Designing a minibinder against a Spirochaetia HAD-superfamily hydrolase

Our target was a HAD-superfamily hydrolase, subfamily IA, variant 3, from Spirochaetia. Its sequence, possibly one domain of the protein, was: MRTDKALTFDFNGTLFWDTEYHRIAWSSVSVLYRNKPLSLAESHYLNGRTNSETIAYLLGHMPDAEQLARISEDKELLYQEICMKNQPLLLAPGFLDLVVRAKEQGVRMAIATSAGKSNIERYKAWFKLTDFIDENLIIYDNGLRKGKPEPDIYLDACKALGMEGRQCIVFEDTKAGILSAQAAGIGSIWAVLSPGSDTQTIKAMEGVHGLLNDFSQFALE

The site lay on a helical surface of the target, and the binder we started from was this 63-residue miniprotein: SMTPEEKKELKRAVLEVIEVIIQIIAKVNLLIEFGEDKYKTQTIELLKELGEKSNDLYKVLKK

Co-folded model of the target and the binder:
């Protein structure tokens, strides 16, 4: 097992290119609660954030636990239905080849996602994530840490890997996620320009090591 | 006079209609921008789904 580097992946929009599905689900909820869909700018702003943060934005105030649960359920059931209509669900091009190369080199891999537990359980079943990433290295929104752009999730991922941030390579598709990785002291940050990402903003950001259209373009050294 | 369960069922039926309409808008925008036949086909399929979801909402309201 190598101790000099590890790979850490955001999930939604990075490994699973579902940005449009989330946008449709959140826009539907937005119409229900504020009589207008999300604008493109709003969608870009909210990408990479937790359900509680998105719901707070839609309501104009922090939701209580009952509101959070109810509105999250509304959104997640719509999102799940959209996913089921868009079969087969596939991980990003080149990612599974990268998994093979990482395993051959003994490089550890983690996921750091704003997704909640219900979605993580779906993704584990849909993509068999635990076949190639240890369950304890799948870091998700458990309601106990500050969301992206705060560094907390990437600090937790580094801790779980037994690595310092400078030893980690992060893959992200959002401004909030890139800022989170930067704040965590991540040594190498690669932006994935997946469908629906705010590519203009991401290309203008400082401190991004490189841009990927998919993982076939990433060389694990 | 609606029970909590009836309110939940109605909200769900309305959300399904809203979701399909948002998808139609997205596909029509892609059709206008790019002119590809796949977006026309996808929009036609969504219009069929809108009919189904509208009927579901109608049934909930007629109870």
């Amino acid at each position: 097992m190598r101790t000099d580097k590890a790979l850490t992946f955001d999930f939604n929009g990075t490994l699973f290119w579902d940005t449009e599905y989330h946008r449709i689900a959140w826009s539907s909820v937005s119409v229900l609660y504020r009589n207008k869909p999300l604008s493109l700018a709003e969608s870009h702003y909210l990408n990479g954030r937790t359900n509680s943060e998105t719901i707070a934005y839609l309501l104009g105030h922090m939701p209580d636990a009952e509101q959070l649960a109810r509105i999250s359920e509304d959104k997640e059931l719509l999102y799940q239905e959209i996913c089921m209509k868009n079969q087969p669900l596939l991980l990003a091009p080149g990612f599974l080849d990268l998994v093979v190369r990482a395993k051959e080199q003994g490089v550890r891999m983690a996921i750091a996602t704003s997704a909640g537990k219900s979605n993580i359980e779906r993704y584990k079943a849909w993509f068999k994530l635990t076949d190639f990433i240890d369950e304890n290295l799948i870091i998700y929104d458990n309601g106990l840490r500050k969301g992206k752009p705060e560094p907390d999730i990437y600090l937790d991922a580094c801790k779980a890997l037994g690595m310092e941030g400078r030893q980690c390579i992060v893959f992200e598709d959002t401004k909030a996620g890139i800022l989170s990785a930067q704040a965590a002291g991540i040594g190498s940050i690669w932006a994935v320009l997946s469908p629906g990402s705010d590519t203009q903003t991401i290309k203008a950001m400082e401190g991004v090591h490189g841009l990927l259209n998919d993982f076939s373009q990433f060389a694990l050294e | 006079s609606m029970t909590p369960e009836e309110k939940k069922e109605l909200k769900r039926a309305v959300l399904e209609v809203i979701e399909v309409i948002i998808q139609i808008i997205a596909k029509v925008n892609l059709l206008i921008e790019f002119g590809e036949d796949k977006y026309k086909t996808q929009t036609i399929e969504l219009l069929k789904e809108l009919g189904e979801k509208s009927n579901d909402l109608y049934k909930v309201l007629k109870k």

One stretch of the target's site included Ile24, Ser28, Val29, Val31 and Leu32. The other mixed Leu77, Leu78 and Ile82 with the charged Arg70, Glu73, Asp74, Glu81 and Lys85. All structures and outcomes here came from computing and comparing predicted complexes, and none was measured. Each candidate was made from the best design so far, the baseline, and judged against it.

With I22H, the predicted grip on the target loosened. This substitution put a polar ring in place of a hydrophobic side chain in the binder's first helix. Neither this candidate nor the starting design could be placed reliably on the target, so contacts could not explain the loss. Ile22 stayed.

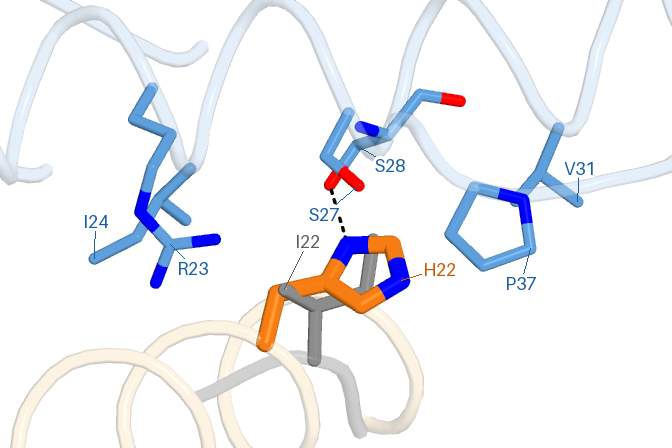
I22H is shown with the old side chain in gray, the new one in orange, and target residues including Ile24, Ser27 and Ser28 in blue. Here and below, any dashes link polar atoms that lie close in one sampled model; only those that persist from model to model count as bonds in the text.

The E16N candidate was likely to bind about as well as the baseline. It removed a negative charge from the first helix, but the binder's position remained uncertain, and the substitution was set aside.

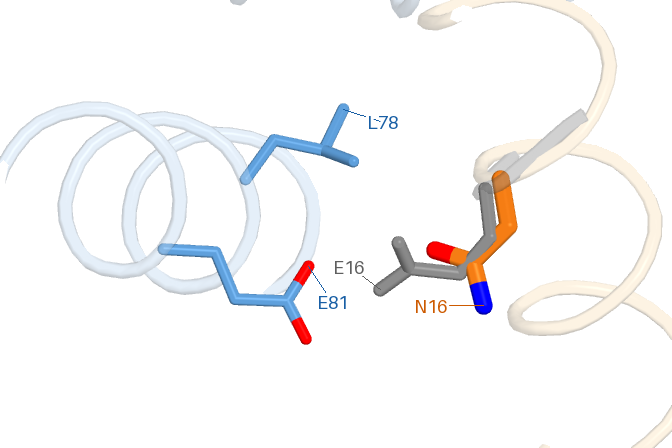
E16N is shown with the target's Leu78 and Glu81.

The L15R candidate probably bound less strongly, according to the prediction. A hydrophobic side chain had become long and charged, though with no dependable pose I could not tie the loss to any contact. Leu15 was retained.

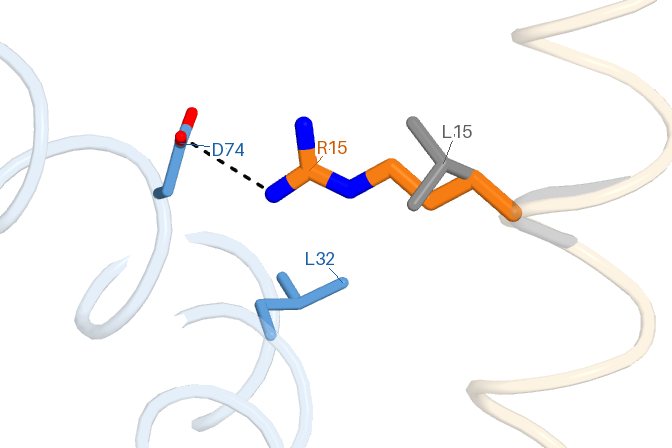
L15R appears near the target's Leu32 and Asp74, with the old binder laid onto the new pose.

The computed verdict on K11R was improved binding. The binder now took up a well-defined position, with its Arg11 resting against the target's Leu32, Arg70 and Asp74 and forming a salt bridge to that aspartate. Arginine's broad, charged tip pairs well with a carboxylate, which may have outweighed repulsion from Arg70. This became the baseline.

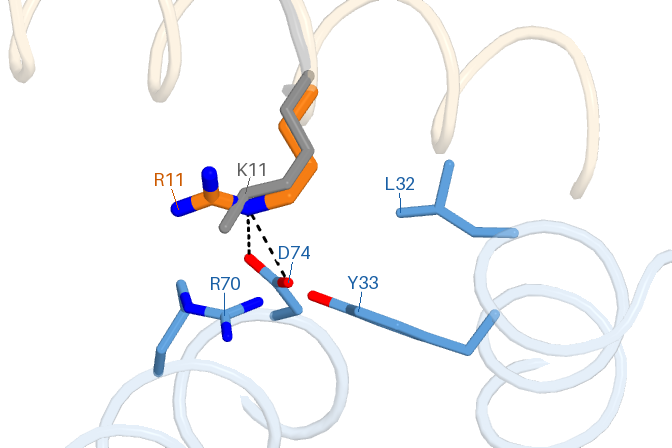
K11R is shown among the target's Leu32, Tyr33, Arg70 and Asp74.

For E19P, the modelled result was parity with the baseline. The binder's Glu19 had touched the target's Ile24, Leu78 and Ile82 and made a salt bridge with Lys85, whereas proline met only Ser28. Proline tends to strain a helix, so any benefit of removing the glutamate may have been cancelled. It was not adopted.

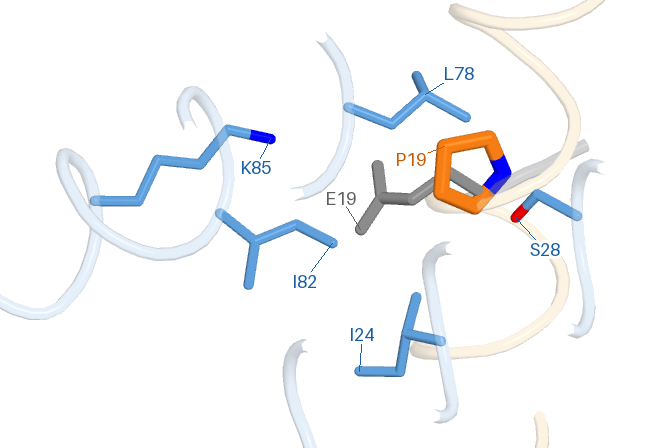
E19P is shown with the target's Ile24, Ser28, Leu78, Ile82 and Lys85.

My read on E19S was a large predicted gain in affinity. Serine gave up the salt bridge and touched only the target's Leu78. Elsewhere, the binder's Arg12 gained contact with the target's Glu73 and a salt bridge to Asp74, while the binder's Gln23 hydrogen-bonded to the target's Lys85. A small, neutral residue plausibly let the helix settle better. E19S joined K11R in the baseline.

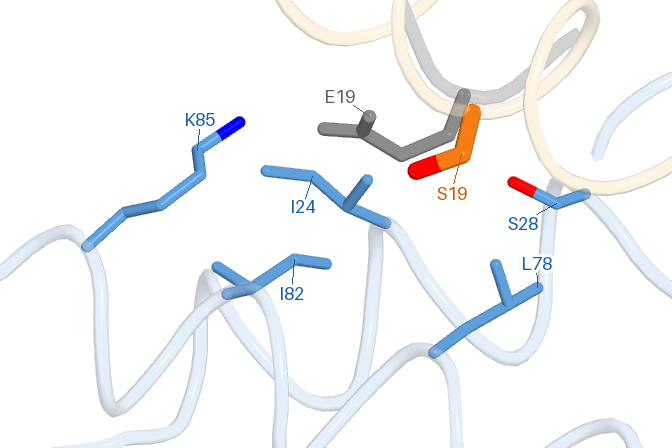
E19S is shown with the target's Ile24, Ser28, Leu78, Ile82 and Lys85.

With Q23L, the modelled grip slackened. Leucine still lay against the target's Ile24 but could not hydrogen-bond to Lys85, and the binder's Arg12 lost the contacts it had just acquired. A new salt bridge from the binder's Lys53 to the target's Glu81 apparently failed to compensate, perhaps because that lysine also approached Lys85. Gln23 stayed.

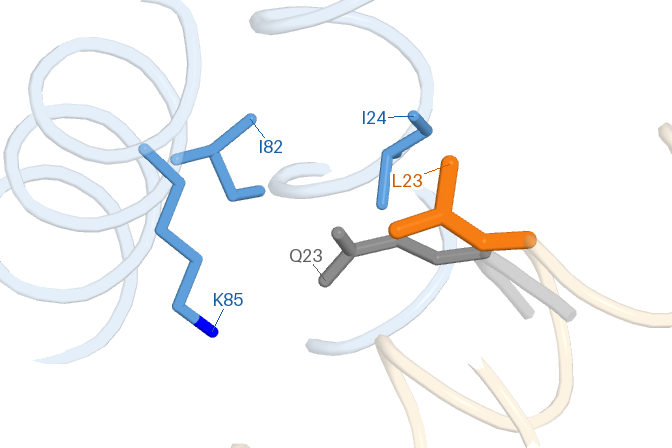
Q23L appears beside the target's Ile24, Ile82 and Lys85.

The R12L candidate was expected to bind less avidly than the baseline. The binder's Arg12 had formed salt bridges with the target's Glu73 and Asp74 and leaned on Leu77. Leucine merely touched Asp74, suggesting that this acidic patch needed a charged partner. The arginine was kept.

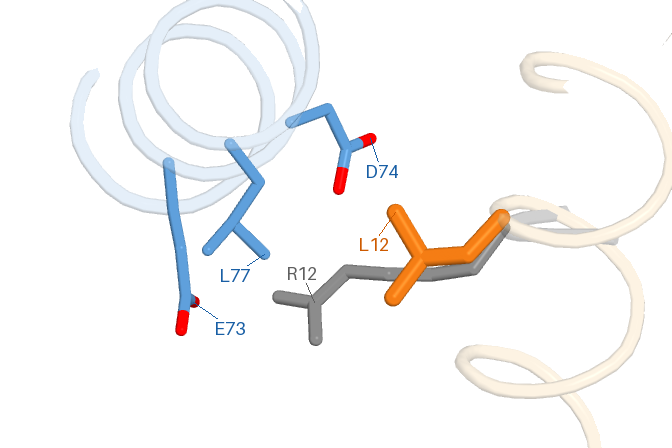
R12L is shown with the target's Glu73, Asp74 and Leu77.

The L15Y candidate was predicted to bind far less strongly. Tyrosine met the same target residues as leucine: Ser28, Val29, Leu32, Asp74 and Leu78. However, the binder's Arg11 lost its packing against Asp74, and its Arg12 let go of the target's Glu73. I suspect the larger, polar-tipped ring fitted poorly and disturbed its neighbors. Leu15 remained.

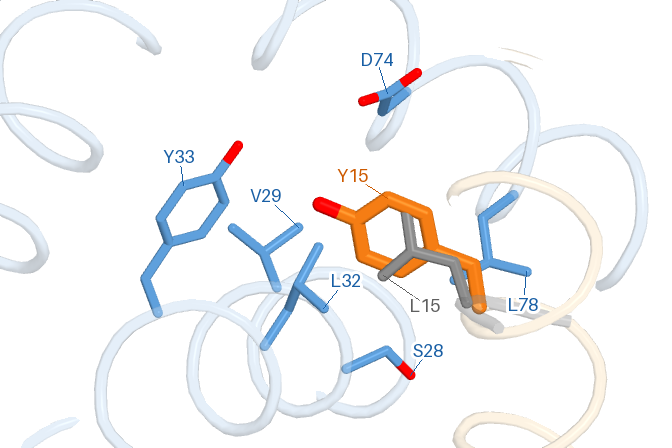
L15Y appears among target residues including Val29, Leu32 and Leu78.

For I18E, the computed verdict was sharply reduced binding. The binder's Ile18 had rested on the target's Ser28 and Val31, and with glutamate there the binder could no longer be placed with confidence. A charge was presumably costly against that uncharged surface, and the candidate was dropped.

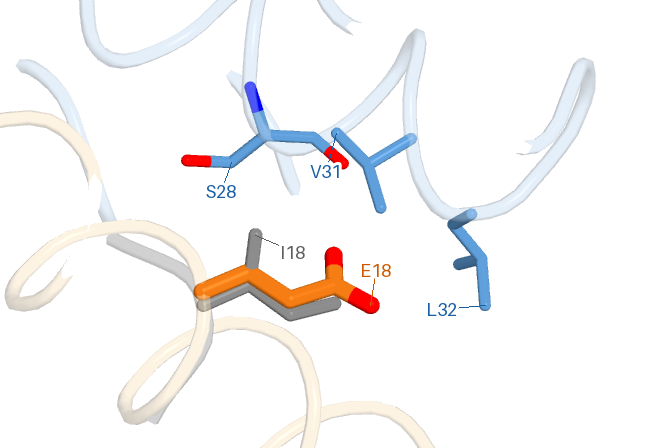
I18E is shown with the target's Ser28, Val31 and Leu32.

When T43I was examined, predicted binding came out level with the baseline. Neither threonine nor isoleucine at this position in the binder's second helix made lasting contact with the target, and the baseline stood.

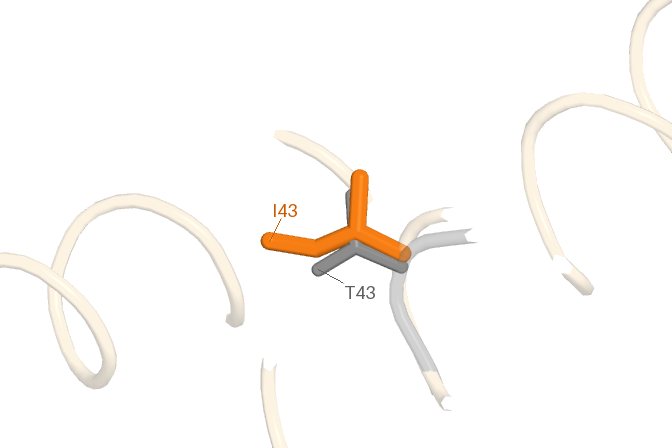
T43I is shown with no target residue close enough to draw.

I read S19D as a large loss in predicted affinity. Aspartate kept serine's contact with the target's Leu78 and even added a hydrogen bond to Ser28. As with the earlier glutamate, though, it put a negative charge beside hydrophobic residues, which probably cost more than the bond returned. Ser19 stayed.

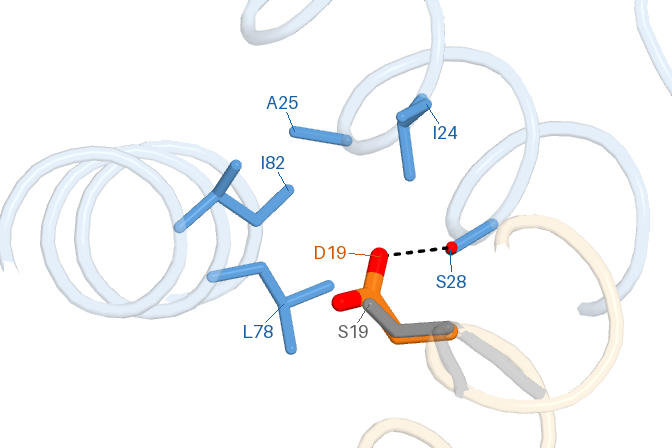
S19D appears among target residues including Ile24, Ser28 and Leu78.

With N55Y, the predicted grip neither tightened nor loosened. Neither side chain at this second-helix position engaged the target consistently. The binder's Arg12 lost its packing against the target's Glu73 at no evident cost, and the substitution was left out.

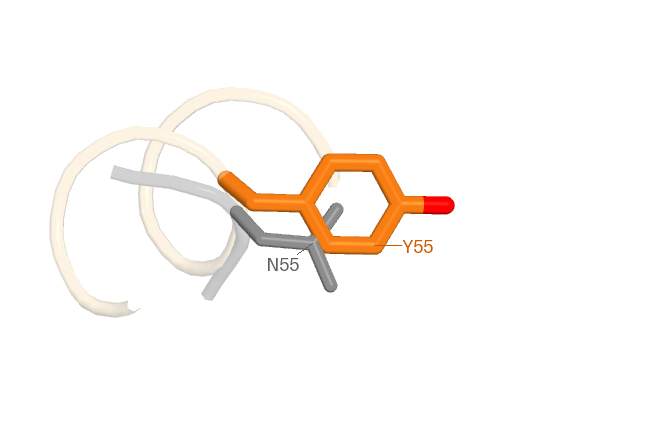
N55Y is shown with no target residue near enough to include.

The S19T candidate was expected to bind less avidly than the baseline. Threonine hydrogen-bonded to the target's Ser28 and touched Ile82 instead of Leu78, while the binder's Leu15 lost contact with the target's Val29. Even one extra methyl group seemed enough to shift the fit, so serine remained.

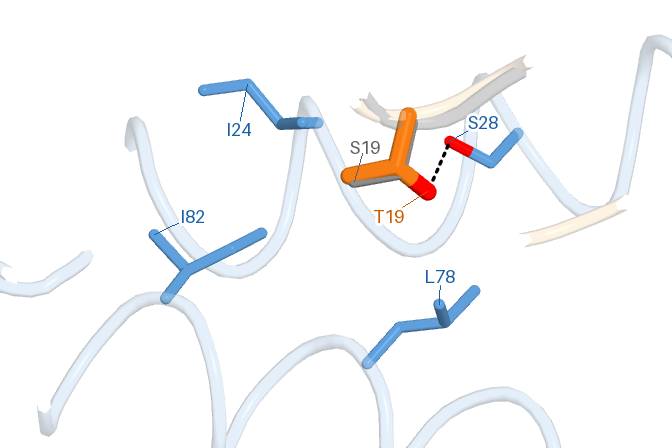
S19T is shown with the target's Ile24, Ser28, Leu78 and Ile82.

The E16R candidate, as modelled, probably bound more strongly. The binder's Glu16 had sat near the like-charged Glu81 of the target, and arginine turned that encounter into a salt bridge. The binder's Ser19 also gained a backbone hydrogen bond with the target's Ser28, although its Arg11 stopped packing against the target's Asp74 and its Arg12 parted from Glu73. Since asparagine had made no difference here, the positive charge may have been what counted, though that comparison predated a settled pose. E16R entered the baseline.

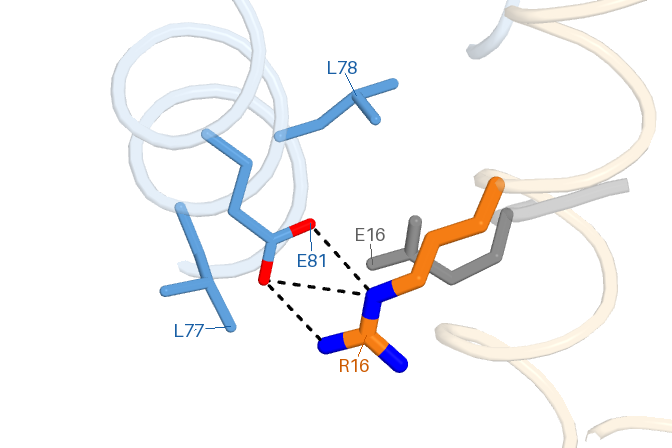
E16R appears beside the target's Leu77, Leu78 and Glu81.

The verdict on K38E was unchanged predicted binding. This charge reversal lay in the binder's second helix, where neither residue had a regular partner on the target. It was not carried forward.

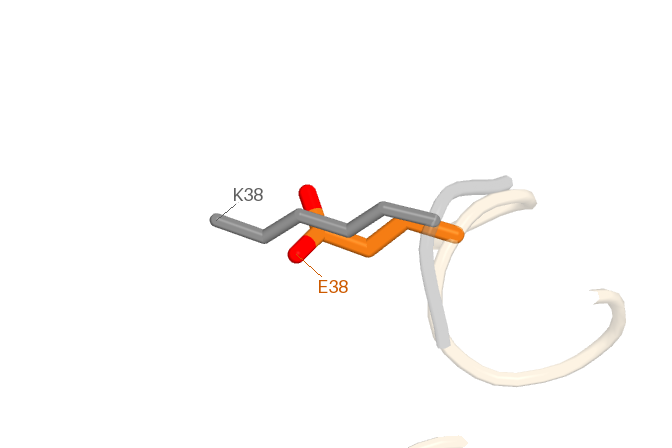
K38E is shown with no target residue within drawing range.

For R12K, the computed result was a loss relative to the baseline. Lysine kept contact with the target's Leu77 but missed the salt bridge to Asp74, and the binder's Ser19 lost its backbone hydrogen bond. The binder's Lys8 now paired with the target's Glu73, and its Arg11 again pressed against Asp74, apparently without making up the difference. Charge alone seemed insufficient without arginine's reach and shape, and Arg12 stayed.

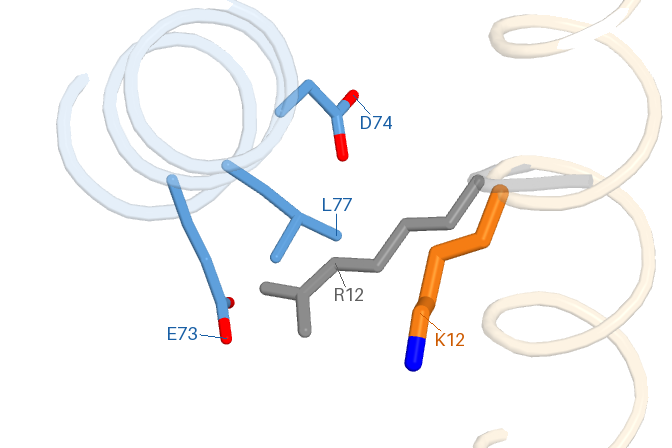
R12K is shown with the target's Glu73, Asp74 and Leu77.

My read on I22F was a probable loss in modelled affinity. Isoleucine had covered the target's Ile24, Ser27 and Ser28. Phenylalanine kept both serines but left Ile24 for Val31 and Pro37, and the binder's Gln23 regained a hydrogen bond to the target's Lys85. Together with the less certain histidine result, this suggested that a branched aliphatic side chain fitted better than a ring. Ile22 was kept.

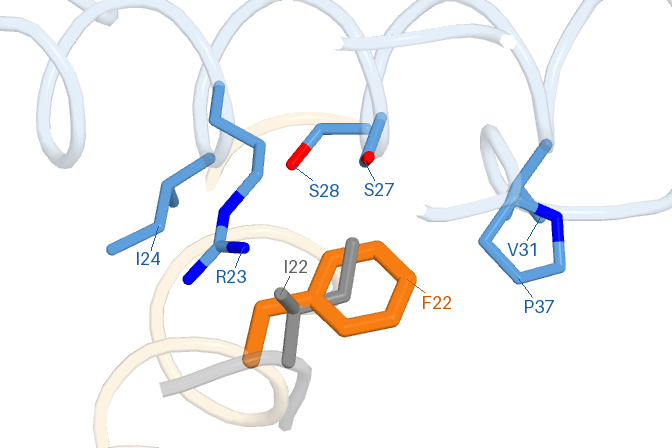
I22F appears among target residues including Ile24, Ser28, Val31 and Pro37.

The best design overall was K11R+E16R+E19S, predicted to bind far better than the start and with a confidently modelled interface. Its sequence was: SMTPEEKKELRRAVLRVISVIIQIIAKVNLLIEFGEDKYKTQTIELLKELGEKSNDLYKVLKK

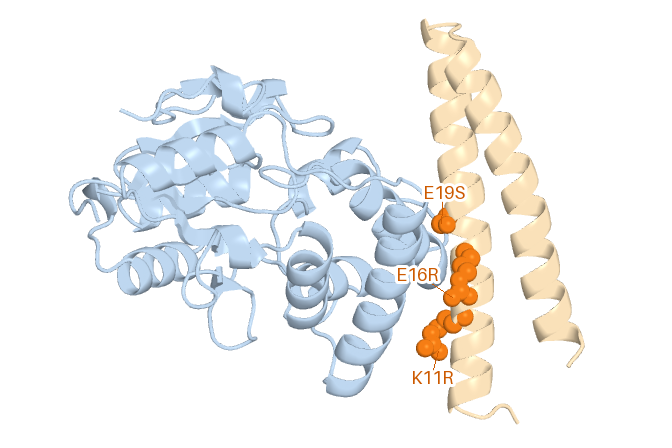
The whole final complex is shown with the target in pale blue, the binder in pale orange, and the side chains of K11R+E16R+E19S as orange spheres.

So what did this target want from a binder? The predictions favored an interface carried by the binder's first helix, with arginines at 11 and 12 pairing with the target's Asp74 and another at 16 pairing with its Glu81. They favored aliphatic side chains at binder positions 15, 18 and 22, spread over the target surface from Ile24 to Leu32, along with a small, neutral serine at 19 and glutamine over leucine at 23. The second helix added a salt bridge from its Glu49 to the target's Lys85, while the substitutions at binder positions 38, 43 and 55 made little difference.

The predictions argued against rings at binder positions 15 and 22, arginine at 15, acids at 18 and 19, even the modest bulk of threonine at 19, and leucine or lysine at 12. An added hydrogen bond or salt bridge did not guarantee better predicted binding, so each substitution was best judged by the fit of the whole helix.